The binder covers a mixed surface on UPF0235 protein D1222_01615 from Alphaproteobacteria: the last helix, the short tail after it, and the neighbouring strands. Acidic side chains sit here among hydrophobic ones.

Target: MRLSVRVTPNASADRIEDLTHDADGRPSLKVRVRAVPEKGKANVAVEALLAKALGLPKSAVKVVTGQASRTKGVDIETENGSAAARQIEEWMGDG

Starting antibody Fv: VH: QVQLVQSGAEVKKPGASVKVSCKASGYILTAQPYHWVRQAPGQGLEWMGRIIPGFEWIRYAPRLQDRVTMTRDTSTSTVYMELSSLRSEDTAVYYCARLGMHSEESYWGQGTTVTVSS VL: DVVMTQSPLSLPVTLGQPASISCKSSQSLLYYGGYWYLHWFQQRPGQSPRRLIYKGSNRSSGVPDRFSGSGSGTDFTLKISRVEAEDVGVYYCMQSVQKPYTFGQGTRLEIK

Predicted complex (target, then binder):
């Protein structure tokens, strides 16, 4: 499944903060990471943070679009109806 | 199987505060949302807010946000709702609920009656 | 705030007959993932609420299949195919597309 994430790198903590919405009302998950934005370090930190939060292996979470952008597309490898899939829906559907 | 057990009924004077507890049993209090919903006598349901305890991710109803505080204690699997500057209009039954809006799960506490009278 | 309007507010039904409750929202309930963020709750006399339906048409755990939800956009319906004595209570719709989450005013179902 694909998750839209808005990343703040160089932050004081690694954490999931809230949702933000675009002009069409589509949600992105706001995420802060300590990692610098350079050489994919922020992307790796985002992947690790989300994998931990979802109880998934690190390999199940990958930044697939926007690698050089603060708005990123993140693929989550999980089964339909799994605990992780439901948790993502609970987060993103919390309008 | 999850059970939500709330603290007992309370009688308060206007201007006081009340803190209602909701203890979850048989499950670790992590990434699941816990909602607070109240019901005034003879009235419908009002959503007050929700907390995702593992992240301290809290959303309040805008009308209540200056008077309501939601907290948690992961060591006791308990969520709390505190409402300050109580008014007679706050007289209600206060429910905690673990609601998966995207899953089959729906667990409700037994309710806590709060009466605000002078 | 999203306004949720239920009809009827009072619904007397003969045992064994179908019942239908309408819920209309002041804006579309389409949101994340292309789902309808409309939910139905039942409150039996003297009891806590329980959820019957989530995301328009999905039954919650332990809810009999005589309960069904349908609708799209701003118009949603809860149906009970055959009303039983245990179905007496107040029924609420709720939206979760934006905060505050809001309930309809309730529909009181009674056996006549």
């Amino acid at each position: 499944m694909r998750l839209s994430v808005r990343v703040t790198p160089n932050a004081s903590a690694d954490r999931i903060e809230d949702l933000t919405h675009d002009a069409d009302g589509r949600p992105s998950l706001k995420v802060r990471v300590r990692a610098v934005p350079e050489k994919g370090k922020a992307n790796v930190a985002v992947e690790a943070l989300l994998a931990k939060a979802l109880g998934l292996p690190k390999s199940a979470v990958k930044v697939v679009t926007g690698q050089a952008s603060r708005t990123k597309g993140v693929d989550i490898e999980t089964e339909n109806g799994s605990a992780a899939a439901r948790q993502i829906e609970e987060w993103m559907g919390d309008g | 199987q999850v059970q939500l057990v709330q603290s007992g009924a309370e009688v308060k004077k206007p201007g006081a505060s009340v803190k209602v507890s909701c203890k979850a049993s048989g499950y670790i209090l992590t990434a699941q949302p816990y909602h607070w919903v109240r019901q005034a006598p003879g009235q419908g349901l009002e959503w007050m807010g929700r907390i995702i305890p593992g992240f301290e991710w809290i959303r309040y109803a805008p009308r209540l946000q200056d008077r309501v505080t939601m907290t948690r204690d992961t060591s006791t699997s308990t969520v709390y709702m505190e409402l300050s500057s109580l008014r007679s209009e706050d007289t209600a039954v206060y429910y905690c609920a673990r609601l998966g809006m995207h899953s089959e799960e729906s667990y409700w506490g037994q309710g806590t009656t709060v009466t605000v009278s002078s | 705030d999203v306004v949720m309007t239920q009809s009827p507010l009072s619904l007397p039904v003969t045992l064994g007959q179908p019942a239908s409750i309408s819920c209309k929202s002041s804006q579309s309930l389409l949101y994340y993932g292309g789902y309808w963020y409309l939910h139905w709750f039942q409150q039996r006399p003297g009891q806590s609420p329980r959820r019957l339906i989530y995301k328009g048409s999905n039954r919650s755990s332990g809810v009999p299949d005589r309960f069904s939800g349908s609708g799209s956009g701003t118009d949603f319906t809860l149906k009970i195919s055959r009303v039983e004595a245990e179905d007496v209570g107040v029924y609420y719709c709720m939206q979760s597309v934006q905060k505050p989450y809001t309930f309809g005013q309730g529909t009181r179902l009674e056996i006549k």

Nothing here is measured in a lab; structures and outcomes alike are computed. Numbering is sequential along each chain, and residues without a heavy-chain or light-chain label belong to the target. Each design is compared with its parent, the best design so far.

## Design 1

Heavy-chain R59L and light-chain Y32L are made together, and the predicted outcome is a steep decline in binding. In the parent, heavy-chain Arg59 in CDR-H2 forms salt bridges with Asp18 and Asp94, while light-chain Tyr32 in CDR-L1 rests against Pro27 and Met92. The variant has no reliable pose, but leucine's inability to pair with acids is a plausible cause.

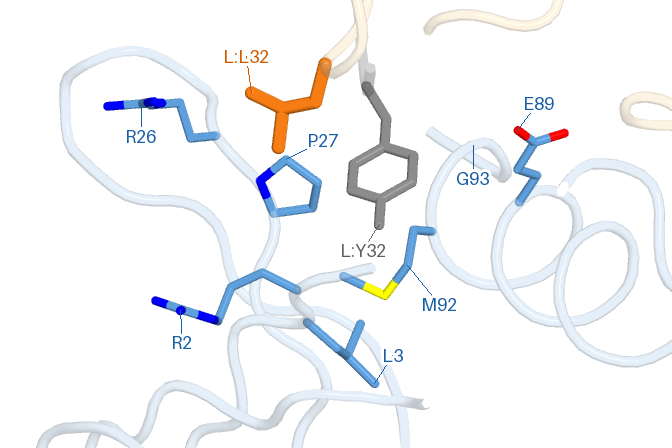
Light-chain Y32L overlaid on the parent's pose, old side chain gray and new orange, with target residues including Pro27 and Met92 in blue. Only one of the repeated predictions is pictured each time, with dashes for its possible hydrogen bonds; a bond that most other predictions lack is treated as absent in the text.

## Design 2

With light-chain Y32F/Y101K, the modelled complex strengthens, and this becomes the parent. In CDR-L3, light-chain Lys101 replaces a hydrogen bond to Asp94 with a salt bridge and also bonds to the Gly95 backbone. Light-chain Phe32 keeps Met92 but trades Pro27 for Met1 and Ile88. This comparison alone cannot apportion the gain.

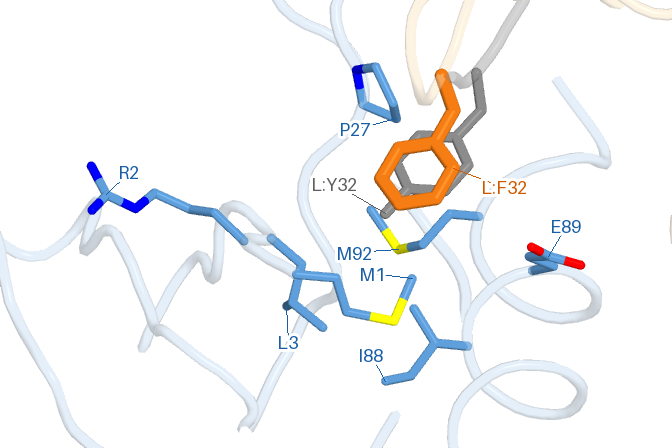
Light-chain Y32F near Met1, Pro27, Ile88 and Met92.

## Design 3

Relative to the parent, light-chain F32Y gives a better predicted binder and is carried forward. The restored tyrosine leaves Met1 and Ile88 to lie against Met92 and Gly93. Only light-chain Y101K now differs from the start, so it accounts for the net gain, probably through charge pairing with Asp94.

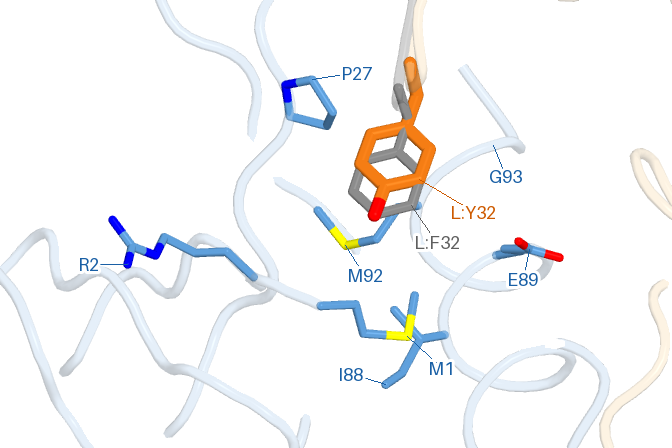
Light-chain F32Y near Met1, Ile88, Met92 and Gly93.

## Design 4

The substitutions are heavy-chain W57D/R59K/H102F, and predicted binding falls sharply. The parent's heavy-chain Trp57 spans Ile16, Glu17, Asp18, Leu29 and Trp91, and heavy-chain His102 in CDR-H3 meets Glu89 and Glu90. No dependable pose emerges. Putting an acid beside Glu17 and Asp18 may be repulsive, and lysine may not reproduce arginine's network around Asp94.

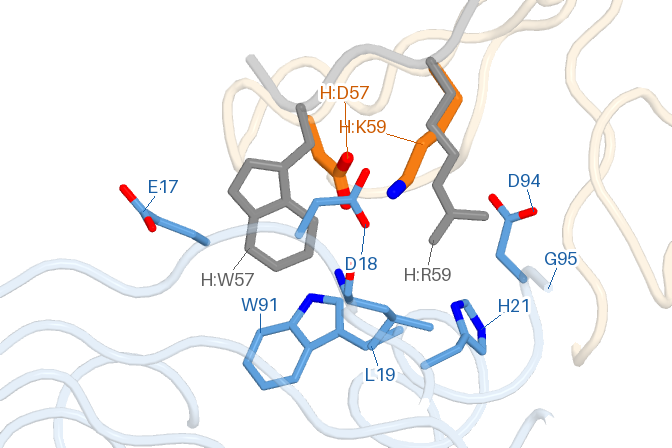
Heavy-chain W57D/R59K overlaid on the parent's pose near Glu17, Asp18, Trp91 and Asp94.

## Design 5

Owing to heavy-chain M101H and light-chain Y31L, the complex is predicted to weaken. Heavy-chain His101 adds hydrogen bonds to Glu90 and the Gly93 backbone. Light-chain Leu31 still touches Pro27 and Gly93 but loses the tyrosine's hydrogen bonds to His21 and the Met92 backbone, along with some packing. Those losses may outweigh the gains.

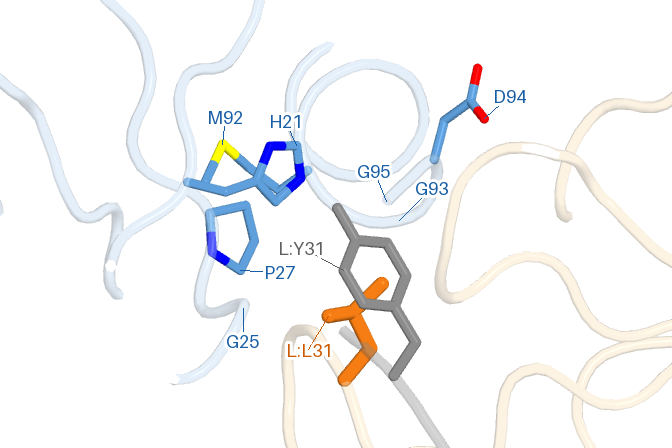
Light-chain Y31L near His21, Pro27, Met92 and Gly93.

## Design 6

Against the parent, heavy-chain H102N yields a roughly equivalent predicted binder and is not kept. Asparagine gives up histidine's packing against Glu89 and Glu90 but preserves the hydrogen bonds to both, suggesting that the ring's packing contributes little.

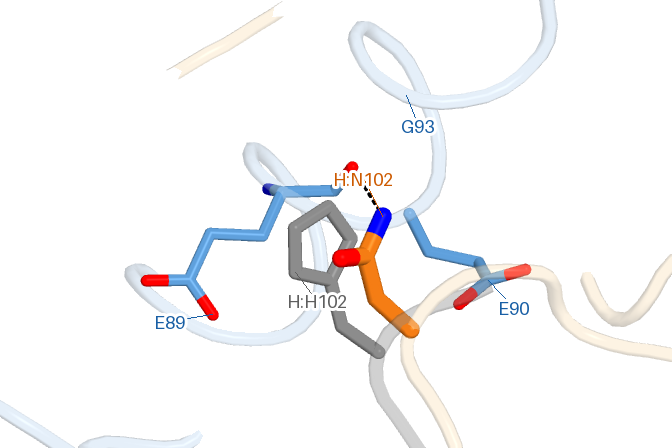
Heavy-chain H102N beside Glu89, Glu90 and Gly93.

## Design 7

Light-chain V97N is introduced in CDR-L3, and the computed result is a large decline. The valine only grazes Gly95, and the variant cannot be placed with confidence. The contacts do not explain this; an effect on loop shape is one possibility.

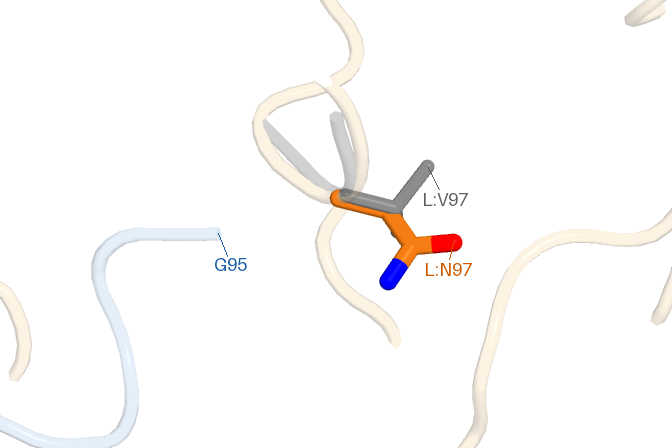
Light-chain V97N beside Gly95.

## Design 8

With heavy-chain W57N/R59S and light-chain Y32G, the modelled complex weakens greatly and its pose is uncertain. The smaller side chains presumably cannot replace tryptophan's coverage of the strands, arginine's salt bridges, or tyrosine's contact with Met92 and Gly93. Their separate costs are unknown.

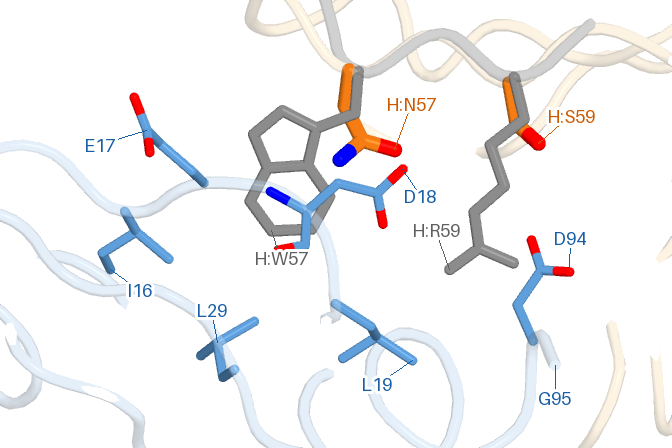
Heavy-chain W57N/R59S overlaid on the parent's pose near Ile16, Asp18, Leu29 and Asp94.

## Design 9

Compared with the parent, heavy-chain R50G with light-chain Y32R makes a far poorer predicted binder, without a trustworthy pose. Heavy-chain Arg50 in CDR-H2 pairs with Asp18 and Asp94, which glycine cannot do. The new light-chain arginine may also be ill suited to lying against Met92 and Gly93.

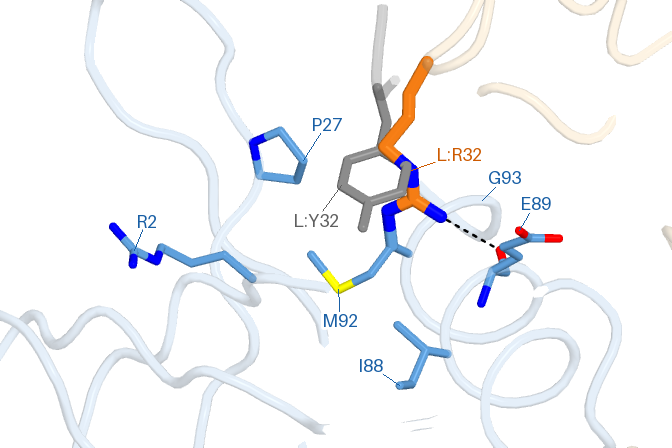
Light-chain Y32R near Pro27, Glu89, Met92 and Gly93.

## Design 10

The binder receives light-chain Q98P/K101M, and expected binding drops steeply, leaving the pose unresolved. Methionine lacks the charge for lysine's salt bridge to Asp94. Light-chain Gln98 only brushes Gly95, but proline could distort CDR-L3, so either substitution may contribute.

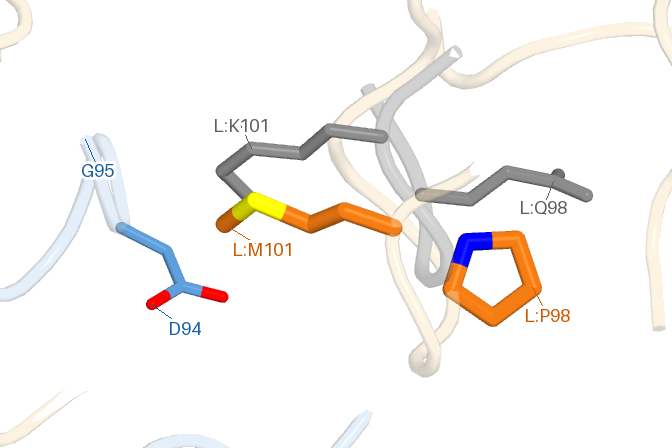
Light-chain Q98P/K101M beside Asp94 and Gly95.

## Design 11

Owing to heavy-chain Q32D/M101G and light-chain Y31A, the predicted complex is much weaker, with no settled placement. In the parent, heavy-chain Gln32 touches Glu90, which aspartate could repel. Glycine removes the methionine side chain from Gly93, and alanine removes the ring and hydroxyl that engage His21.

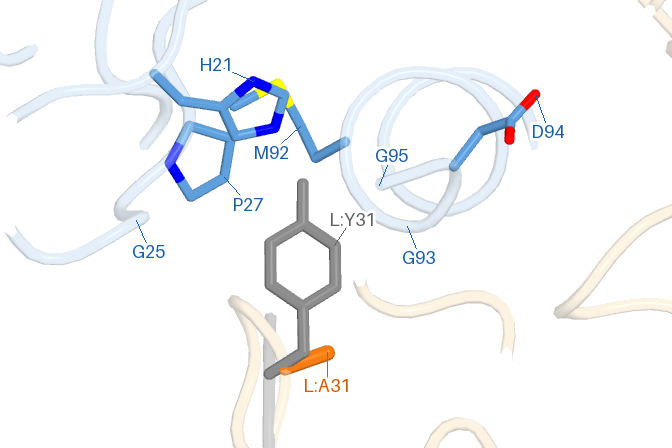
Light-chain Y31A overlaid on the parent's pose near His21, Pro27 and Met92.

## Design 12

Relative to the parent, heavy-chain W57Y/H102R is predicted to bind far more poorly, and no convincing pose is found. Tyrosine may be unable to match tryptophan's broad packing and hydrogen bond to the Ile16 backbone. Arginine could also fit badly where histidine meets Glu89 and Glu90, despite its complementary charge.

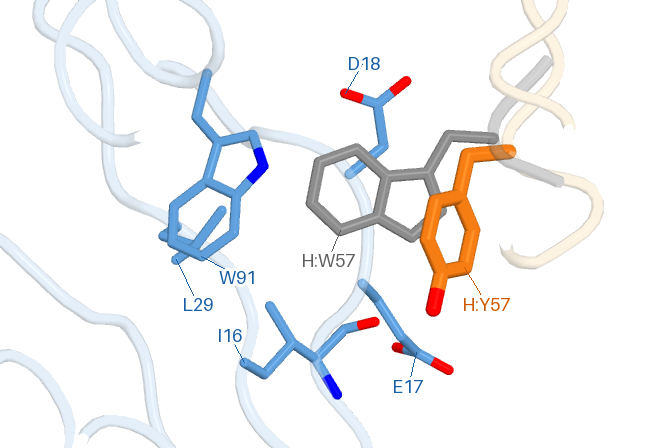
Heavy-chain W57Y overlaid on the parent's pose near Ile16, Asp18, Leu29 and Trp91.

## Design 13

Heavy-chain M101K is made alone, and predicted binding declines. Its backbone hydrogen bond to Glu90 survives, but packing against Gly93 is lost. Lysine forms no salt bridge here, so nearby acids are apparently not enough to make a positive charge useful.

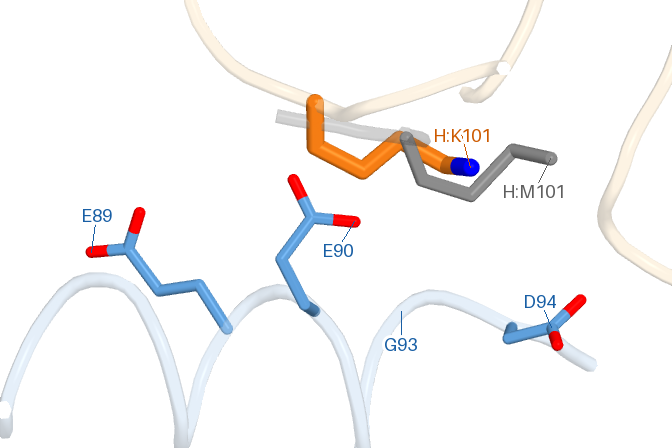
Heavy-chain M101K near Glu90, Gly93 and Asp94.

## Design 14

With heavy-chain R50M, the computed complex weakens greatly. Methionine touches Asp94, but the salt bridges to Asp18 and Asp94 disappear, as does the hydrogen bond from heavy-chain Trp57 to Ile16. New packing elsewhere against Gln87, Ile16 and Ala53 does not compensate. This single substitution points to the importance of the arginine's charge pairing.

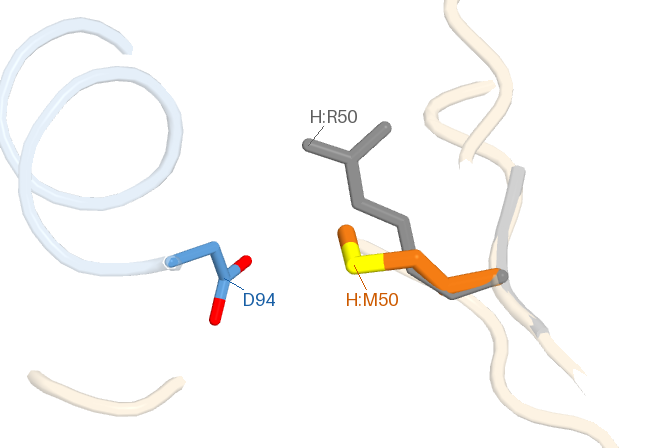
Heavy-chain R50M beside Asp94, with the parent overlaid on the variant's pose.

## Design 15

Against the parent, light-chain Y31F gives a poorer predicted binder. The ring still contacts His21, Pro27, Gly93 and Gly95, but the hydrogen bonds to His21 and the Met92 backbone go with the hydroxyl. These bonds probably matter, consistent with the designs carrying leucine or alanine here.

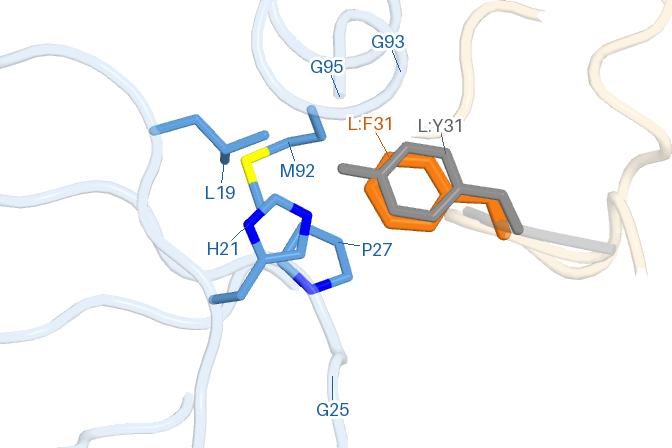
Light-chain Y31F near His21, Pro27, Met92 and Gly95.

## Design 16

The substitutions are heavy-chain A31Q/I52L/F55M, and the predicted outcome is an improvement, so all are kept. In CDR-H1, heavy-chain Gln31 packs against Gln87, which alanine scarcely reaches. In CDR-H2, heavy-chain Met55 contacts Ile16 where phenylalanine contacts Trp91, and heavy-chain Leu52 shifts a marginal contact from Asp94 to Trp91. Better peripheral packing may explain the gain, though no substitution is isolated.

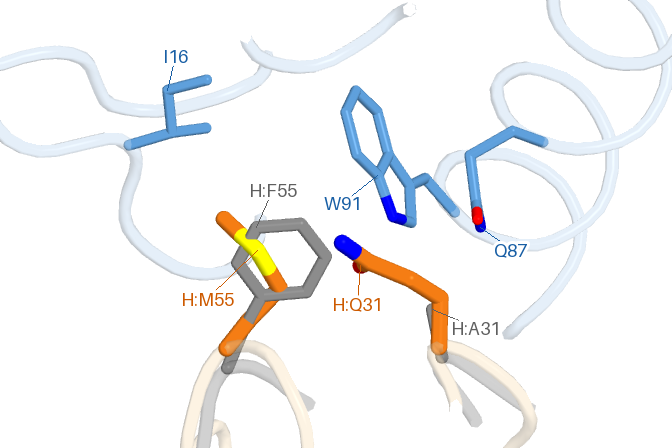
Heavy-chain A31Q/F55M near Ile16, Gln87 and Trp91.

## What the predictions favor

Design 16 is the best overall and is predicted to bind far better than the start, with a confidently modelled interface. It carries heavy-chain A31Q/I52L/F55M and light-chain Y101K.

Final sequence: VH: QVQLVQSGAEVKKPGASVKVSCKASGYILTQQPYHWVRQAPGQGLEWMGRILPGMEWIRYAPRLQDRVTMTRDTSTSTVYMELSSLRSEDTAVYYCARLGMHSEESYWGQGTTVTVSS VL: DVVMTQSPLSLPVTLGQPASISCKSSQSLLYYGGYWYLHWFQQRPGQSPRRLIYKGSNRSSGVPDRFSGSGSGTDFTLKISRVEAEDVGVYYCMQSVQKPKTFGQGTRLEIK

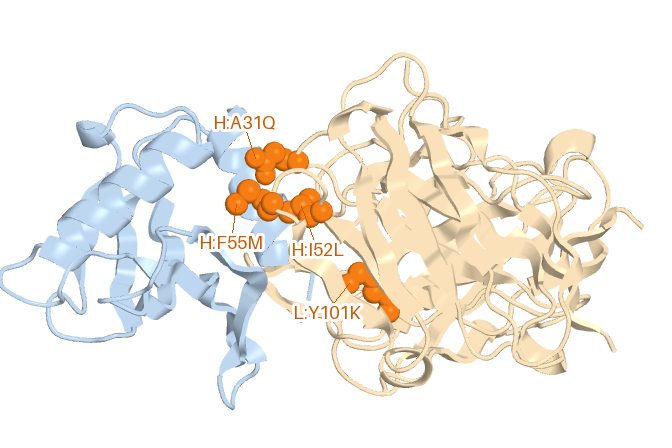
The final complex, with the target pale blue, the binder pale orange and side chains that differ from the start as orange spheres.

The predictions favor precisely placed positive charge: heavy-chain Arg50 and Arg59 against Asp18 and Asp94, and light-chain Lys101 against Asp94. Around these, they favor heavy-chain Trp57 across the strands, light-chain Tyr31 with its hydroxyl at His21 and Met92, and tyrosine over phenylalanine at light-chain position 32. The evidence for heavy-chain Trp57 and Arg59 comes only from combined substitutions.

There is room to vary heavy-chain positions 31, 52 and 55, where glutamine, leucine and methionine are favored as a set, and heavy-chain position 102 accepts histidine or asparagine. The predictions argue against neutralizing the salt bridges, shrinking the central aromatic side chains, replacing heavy-chain Met101 with lysine, or treating light-chain Val97 as free to change because it makes so little contact.